Fitting an antibody to the charged sheet of a MaoC-like domain

The site on this bacterial MaoC-like domain-containing protein poses a problem of mixed chemistry. Its strands and neighbouring loops present lysines, an arginine and several acidic residues, interspersed with isoleucines. A binder, here an antibody Fv, must cover the nonpolar patches while leaving the charged groups with either a partner or access to water. All structures and binding changes described here come from computation, and none has been measured.

Target sequence: MKLDLKQLVMYAGASQDFNEIHYNFDVAKKAGFSRPIVHGMLTMALCIKEALKNLNAKPQDIKKVKARFINPILLEEDINFEIKEESPDKKIVIVICKKENGETATECKVELK

Starting Fv: VH: DVQLKQSGPGLVQPSQSLSITCTVSGFSLTEYAVHWVRQSPGKGLEWLGVIFSDGSTNYNAAFISRLTISKDNSKSQVFFKMNSLQANDTGIYYCGRERYFGAITYWGQGTSVTVSS VL: DIQMTQTTSSLSASLGDRVTISCRASQDVDNYLNWYQQKPDGTVKLLIYYAKYLQSGVPSRFSGSGSGTDYSLTISNLEQEDIATYFCQQDDELPETFGGGTKLEIK

Structure prediction before any mutation:
């Protein structure tokens, strides 16, 4: 999947995270990126969505979420989500957001009640 | 098959530096974090630090002034360097691959280090 | 830092016994608690992660239990190969910390 500029701007509004590195090309370039980067929390939300789908669960079933932001995701960079681990009782899932080059962008651990 | 093989000197003079290379196979350093742990007679197992897949590090505060962990992803090598060794730094030093979050799933064979006068 | 306490430093048991090794954390570690086996030759293996899940390839006679601050490793039907030192470890926060170990011997 790819995240476009409209989605990053909409997420900035929804989250109230207006760090311009997420939608301003000049700010991103001054920070050393070729284009704006995706909010870490947006990537986390997408990982949670994949975890809930895998567990056939709803957001209110979540006990705890931990995320580790490893590598930044550039605007319109191709990413995918992989279920790397699932506990035998299906209460814990590890979702990895991967970049097309094979690097891990985000590691997400979702635990159900 | 995941393996972590450790190399480096077993005998170190006081005030010298310890260098250990952990060469990994069966996984990518761009995907997994690598931890360092030592075992000493006086303090048992001590966590020393971690290098994450992006190259960032976190060090135990007791060692931060003299410990550097680095890696070369293309060579599948993690480098451990600790300066100013003293007798109480004698012990067995391990590298280990983290699972996704937390537990150290695979351990190196250990490097026995003796600091002698 | 979170202190991990294994009050029993050494334990002697017979083949076929059920043994339980205890671990206490100085604060709630929310099941971020792991168990390791160190063989006499220095080889270390993960047994149990997240308090209760069995690591792949570990015999089912090993099990983990507990919550909050109090955790246990149970070995049912003790075998000769189980001669080792057992360590608990928390990974809830850095620095990760280990218990002092429990040396298991077969009498």

Numbering runs sequentially along each chain. Binder residues are marked heavy or light, and all others belong to the target. Each trial is compared with the template, the best design so far, which is initially the starting Fv.

Trial 1. The light Y32E/Y53Q variant is predicted to keep its affinity. Light Tyr32 lies against Lys64, Lys66 and Lys109, whereas glutamate forms salt bridges with Lys64 and Lys109. Glutamine preserves the hydrogen bond from light Tyr53 to Asp89 but gives up packing on Pro88 and Ile92. Light Lys52 also loses its salt bridge to Asp89. Gains and losses may cancel, and the template stays.

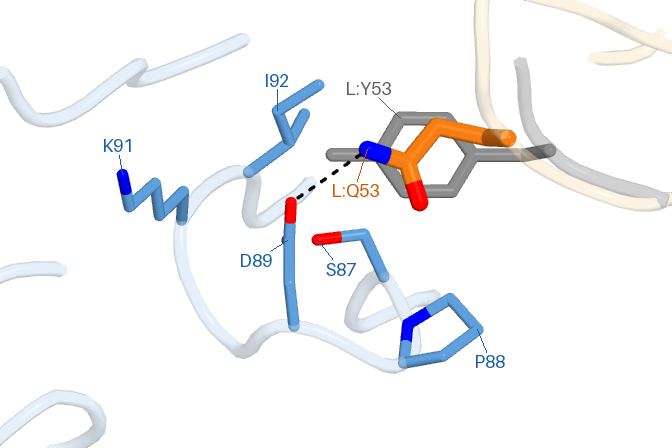
Light Y53Q beside Ser87, Pro88, Asp89, Lys91 and Ile92, with the old side chain gray, the new one orange and target residues blue. Throughout, dashed lines are the polar contacts of just the one model drawn; a bond that most other predictions lack is treated as absent in the text.

Trial 2. For light L94S, the computed change in binding is negligible. Neither leucine nor serine at this CDR-L3 position makes steady contact with the target, which probably explains the indifference. Leucine is retained.

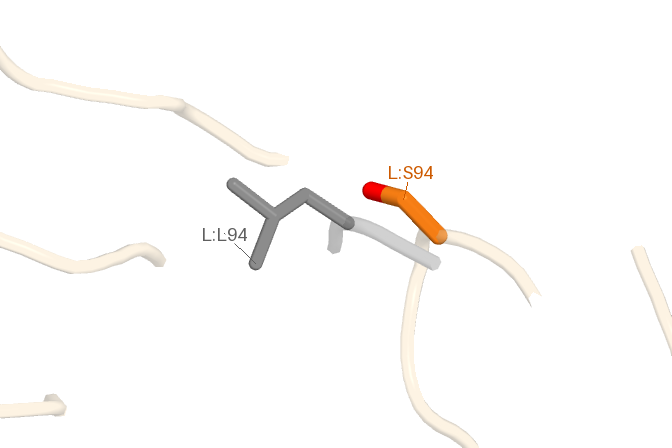
Light L94S, with no target residue near enough to draw.

Trial 3. If light K52N is made, the binder is expected to bind worse. The CDR-L2 lysine pairs with Asp89, while the shorter, neutral asparagine finds no lasting partner. Lost charge attraction is a plausible cause, although the same bridge disappears in trial 1 without a net penalty.

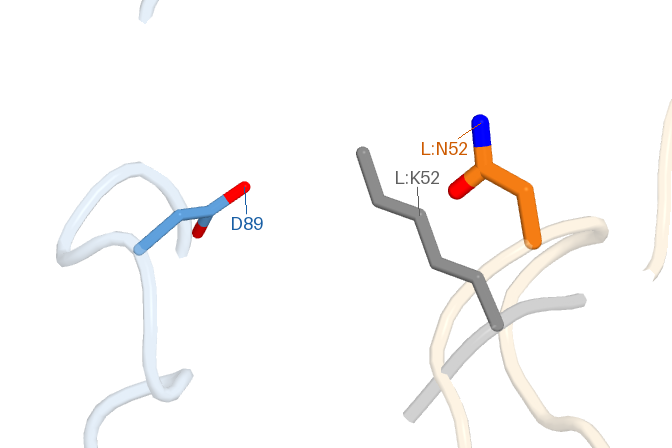
Light K52N beside Asp89.

Trial 4. With heavy T30I, the predicted outcome is essentially unchanged affinity. Threonine and isoleucine both merely graze Thr104 from CDR-H1, so the added hydrophobic surface seems to have little to bury against. The mutation is not kept.

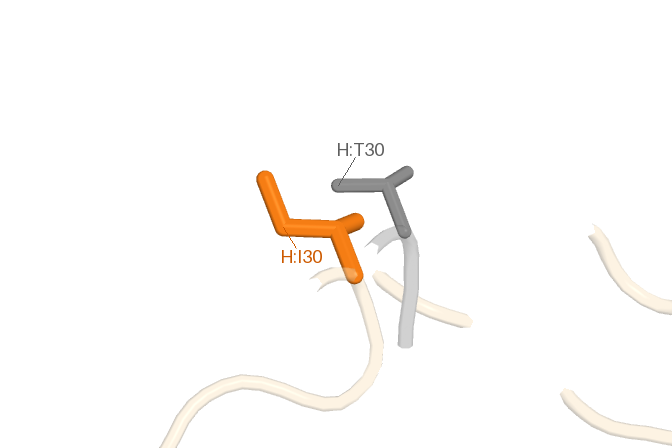
Heavy T30I, with no target residue within drawing range.

Trial 5. The heavy F101H variant roughly holds its predicted affinity. Heavy Phe101, in CDR-H3, nestles among Lys66, Ala67, Arg68, Ile94, Glu107, Cys108 and Lys109. With histidine the binder adopts a different pose, and the new ring rests on Phe69. The tie therefore does not show that histidine can fill the original site, and the template stands.

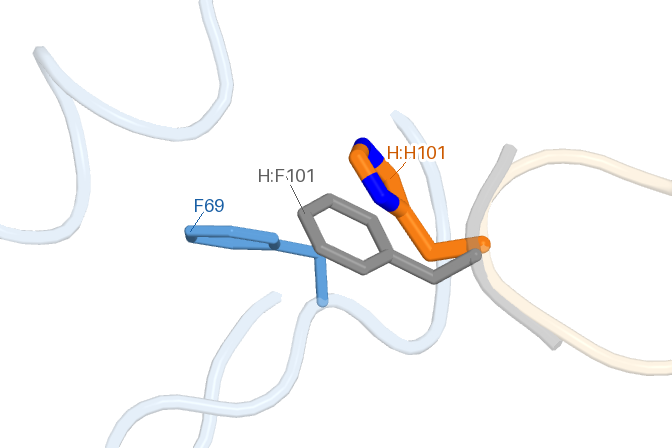
Heavy F101H beside Phe69, with the old binder laid onto the new pose.

Trial 6. For heavy F101I/light Y50L, the computed change in binding is a decrease. Isoleucine reaches only Lys66, Glu107 and Cys108 of the phenyl ring's neighbours. Leucine packs against Ile92 and Lys109 but cannot reproduce the hydrogen bond from light Tyr50 to Glu111. A new backbone hydrogen bond between light Asp91 and Lys66 apparently fails to compensate. Either mutation, or both, could be responsible.

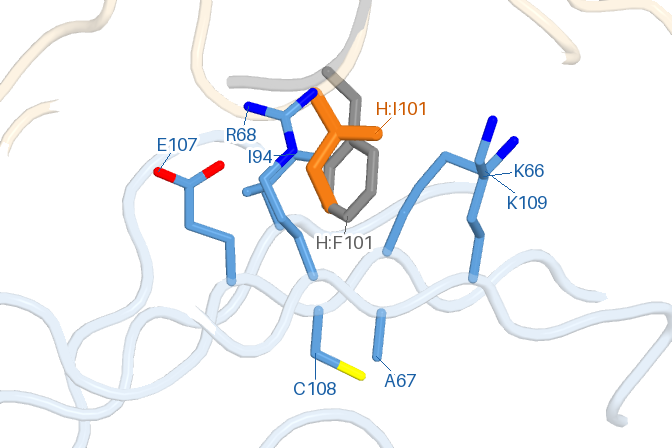
Heavy F101I among Lys66, Ala67, Arg68, Ile94, Glu107, Cys108 and Lys109.

Trial 7. If heavy F101R is made, binding is expected to be far worse. The variant cannot be placed on the target with confidence, so its contacts are unknown. In the original pose, arginine would bring positive charge among Lys66, Arg68 and Lys109, a cost that Glu107 may be unable to offset.

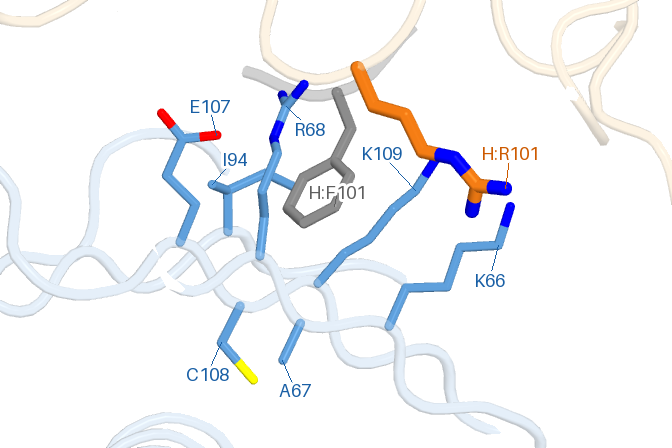
Heavy F101R laid onto the earlier pose, among Lys66, Ala67, Arg68, Ile94, Glu107, Cys108 and Lys109.

Trial 8. With light D30N, the predicted outcome is a loss of affinity. This CDR-L1 aspartate forms salt bridges with Lys63 and Lys64, though it also lies near the like-charged Glu111. Asparagine only brushes Lys64 and Glu111. Because the two side chains are similar in size, the result suggests that attraction to the lysines outweighs the repulsion.

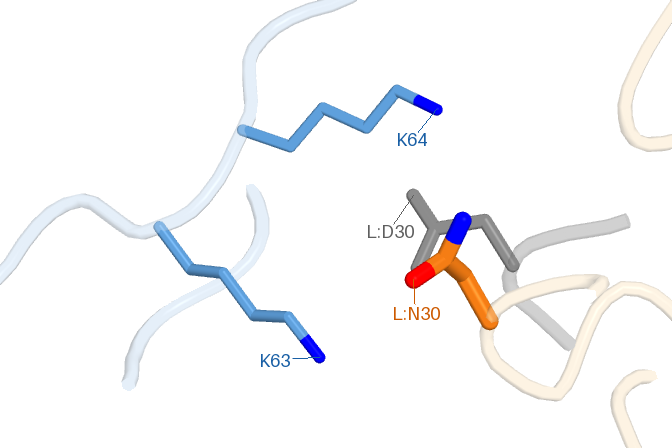
Light D30N beside Lys63 and Lys64.

Trial 9. The heavy F101P variant is predicted to lose much of its affinity. No reliable pose emerges. Proline removes the broad aromatic surface and restricts the backbone, so both the packing and the shape of CDR-H3 may suffer.

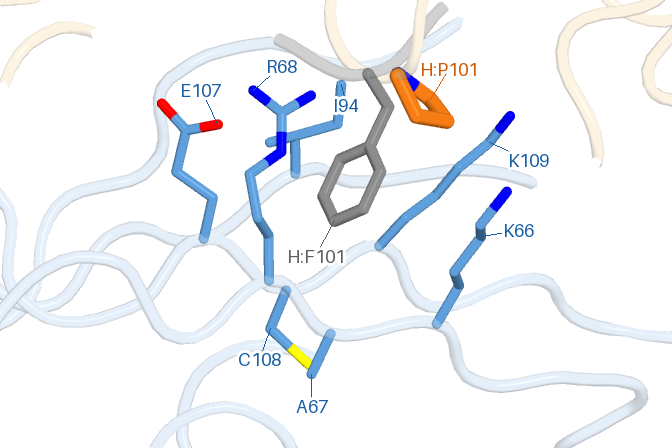
Heavy F101P with Lys66, Ala67, Arg68, Ile94, Glu107, Cys108 and Lys109.

Trial 10. For heavy F101Y, the computed change in binding is a large decrease. Again the pose is uncertain, although tyrosine adds only a hydroxyl group. The site around the phenyl ring may lack the room or the hydrogen-bonding partner that this group requires, but there are no dependable contacts to confirm it.

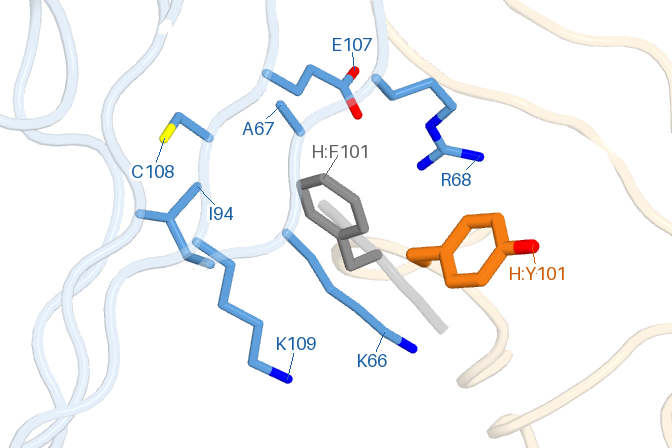
Heavy F101Y laid onto the earlier pose, among Lys66, Ala67, Arg68, Ile94, Glu107, Cys108 and Lys109.

Trial 11. If heavy F52W/light D92E is made, the binder is expected to bind better. Tryptophan, like phenylalanine, lies against Arg68 from CDR-H2, and its larger, electron-rich ring may make a better cation–π partner. Light Asp92 skims Lys64 and Lys66, and glutamate skims only Lys66. Light Tyr32 ceases to pack on Lys64, and light Lys52 releases Asp89. Credit cannot be divided between the mutations, and both enter the template.

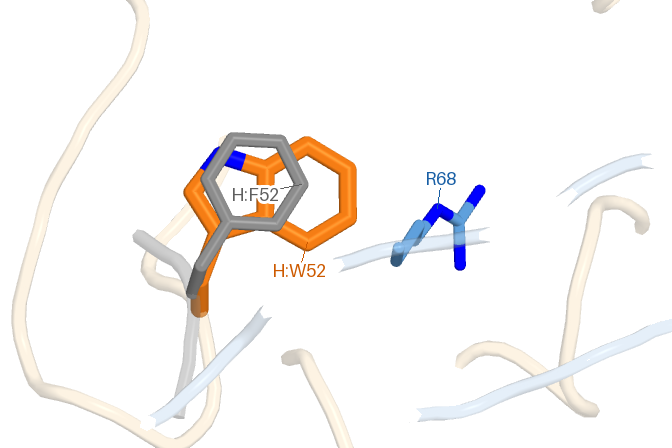
Heavy F52W beside Arg68.

Trial 12. With heavy W52Q, the predicted outcome is a large loss of affinity. Glutamine scarcely reaches Arg68, where the indole packed. Light Tyr32 trades a hydrogen bond to Lys109 for packing on Lys66, and salt bridges return from light Asp30 to Lys63 and light Lys52 to Asp89. These do not rescue the variant, which suggests that aromatic contact with Arg68 matters greatly.

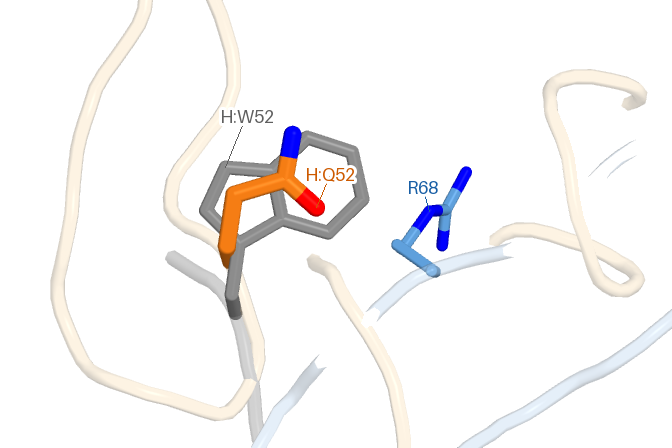
Heavy W52Q beside Arg68.

Trial 13. The heavy D54N variant is predicted to gain affinity. Aspartate in CDR-H2 rests against Ile70. Asparagine keeps this contact and adds a hydrogen bond to the Ile70 backbone. Its amide can donate such a bond, unlike a carboxylate, and is probably less costly to bury beside a nonpolar residue. This variant becomes the template.

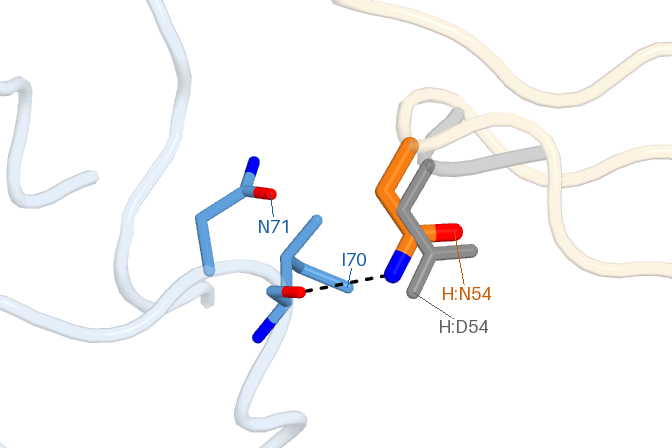
Heavy D54N beside Ile70 and Asn71.

Trial 14. For heavy R99G/light Y49W, the computed change in binding is a decrease. Glycine removes the CDR-H3 salt bridge to Glu85. In the framework, light Tyr49 hardly meets Pro88, while tryptophan packs against Ser87. Heavy Tyr100 loses contact with Lys84 and Ile94, heavy Glu31 exchanges its Lys84 salt bridge for a backbone hydrogen bond, and heavy Tyr32 comes against that lysine. A loosened CDR-H3 could explain the loss, but neither mutation is tested alone.

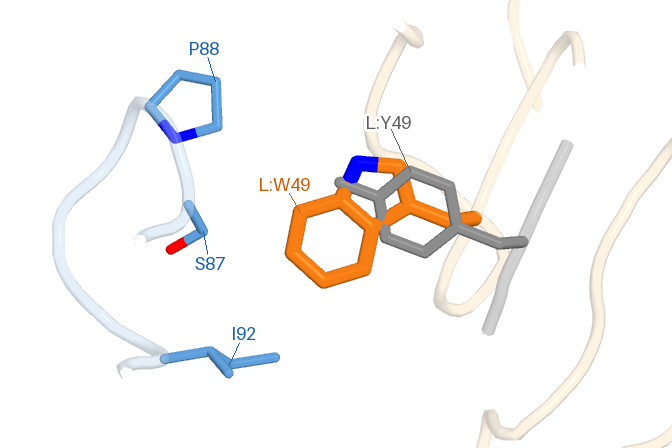
Light Y49W beside Ser87, Pro88 and Ile92.

Trial 15. If light Y32E is made alone, the binder is expected to bind about equally well. The tyrosine's hydrogen bond to Lys109 gives way to salt bridges with Lys64 and Lys109. Light Glu92 also pairs with Lys66, while heavy Glu98 approaches the like-charged Glu107. Exposed salt bridges often barely repay the cost of displacing water, which may apply here. Tyrosine stays.

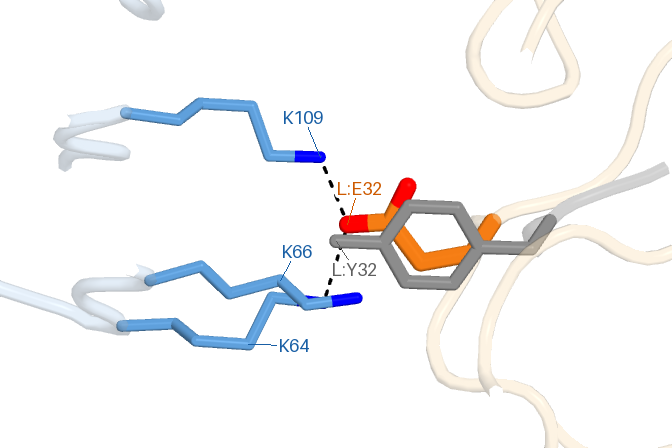
Light Y32E beside Lys64, Lys66 and Lys109.

Trial 16. With heavy W52Y/light Y32A, the predicted outcome is little change in affinity. Tyrosine takes over the tryptophan's packing on Arg68, consistent with a preference for an aromatic ring. Alanine forfeits the hydrogen bond to Lys109, while light Asp30 regains Lys63 and light Lys52 regains Asp89. Both mutations appear tolerable, though their effects could offset each other, and neither is kept.

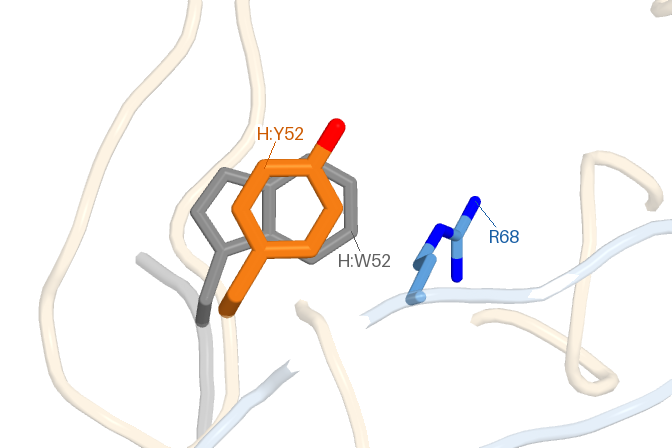
Heavy W52Y beside Arg68.

Trial 17. The light D30Y variant is predicted to lose affinity. The aspartate's salt bridge to Lys64 is replaced by a glancing contact. Together with the asparagine result, this implies that the position needs negative charge, for which bulk is no substitute.

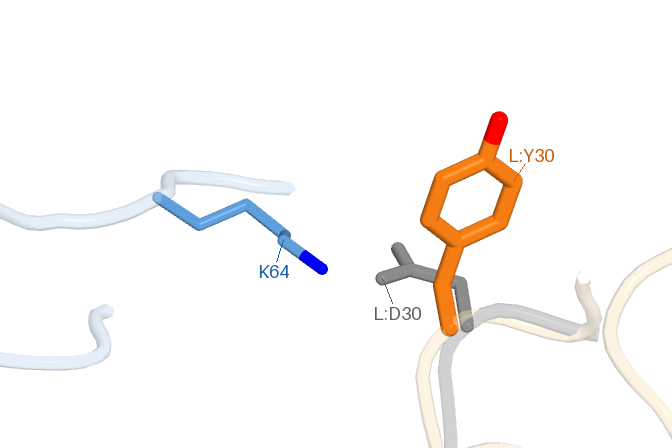
Light D30Y beside Lys64.

Trial 18. For heavy A33H, the computed change in binding is an increase. Alanine in CDR-H1 has no steady contact with the target, whereas histidine reaches Glu107, packing against it and forming a hydrogen bond. Heavy Arg99 also gains packing on Glu85. The imidazole probably helps by filling a gap and giving the carboxylate a partner. The mutation is carried forward.

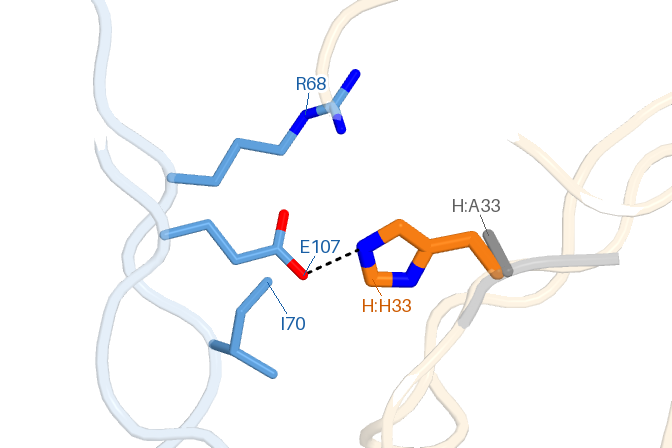
Heavy A33H beside Arg68, Ile70 and Glu107.

The best design overall carries heavy A33H/F52W/D54N and light D92E. It is predicted to bind far better than the starting Fv, with a confidently modelled interface.

Final Fv: VH: DVQLKQSGPGLVQPSQSLSITCTVSGFSLTEYHVHWVRQSPGKGLEWLGVIWSNGSTNYNAAFISRLTISKDNSKSQVFFKMNSLQANDTGIYYCGRERYFGAITYWGQGTSVTVSS VL: DIQMTQTTSSLSASLGDRVTISCRASQDVDNYLNWYQQKPDGTVKLLIYYAKYLQSGVPSRFSGSGSGTDYSLTISNLEQEDIATYFCQQDEELPETFGGGTKLEIK

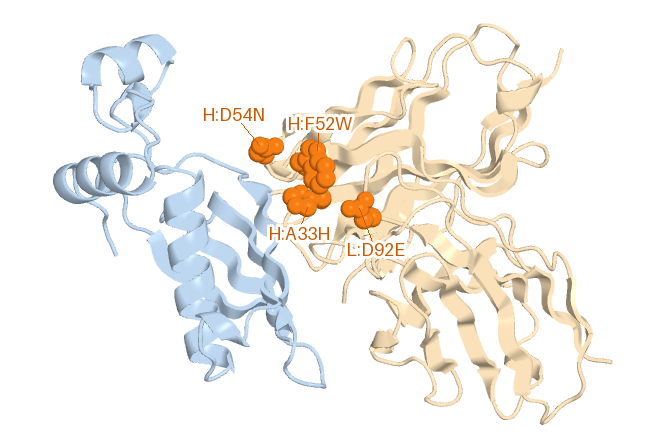
The final complex, with the target pale blue, the binder pale orange and side chains that differ from the start as orange spheres.

For this target, the predictions favor phenylalanine at heavy 101, seated on the strands between Lys66, Arg68, Ile94 and Lys109, and an aromatic ring at heavy 52 against Arg68. Around these they favor hydrogen-bonding side chains: histidine at heavy 33 for Glu107 and asparagine at heavy 54 for the Ile70 backbone. Light 30 should remain acidic to meet Lys64. With less certainty, the predictions support keeping heavy Arg99 for Glu85, light Tyr50 for Ile92 and Glu111, and light Lys52 near Asp89. Heavy Tyr100 covers Ile94 and Ile96, and heavy Glu31 and Glu98 pair with Lys98 and Arg68, but these three binder positions are untested.

The changes to avoid are arginine, proline or even tyrosine at heavy 101, glutamine at heavy 52, and loss of the charge at light 30. Extra salt bridges from light 32 bring no predicted gain, nor do the mutations tried at heavy 30 and light 94, which make little or no contact with the target.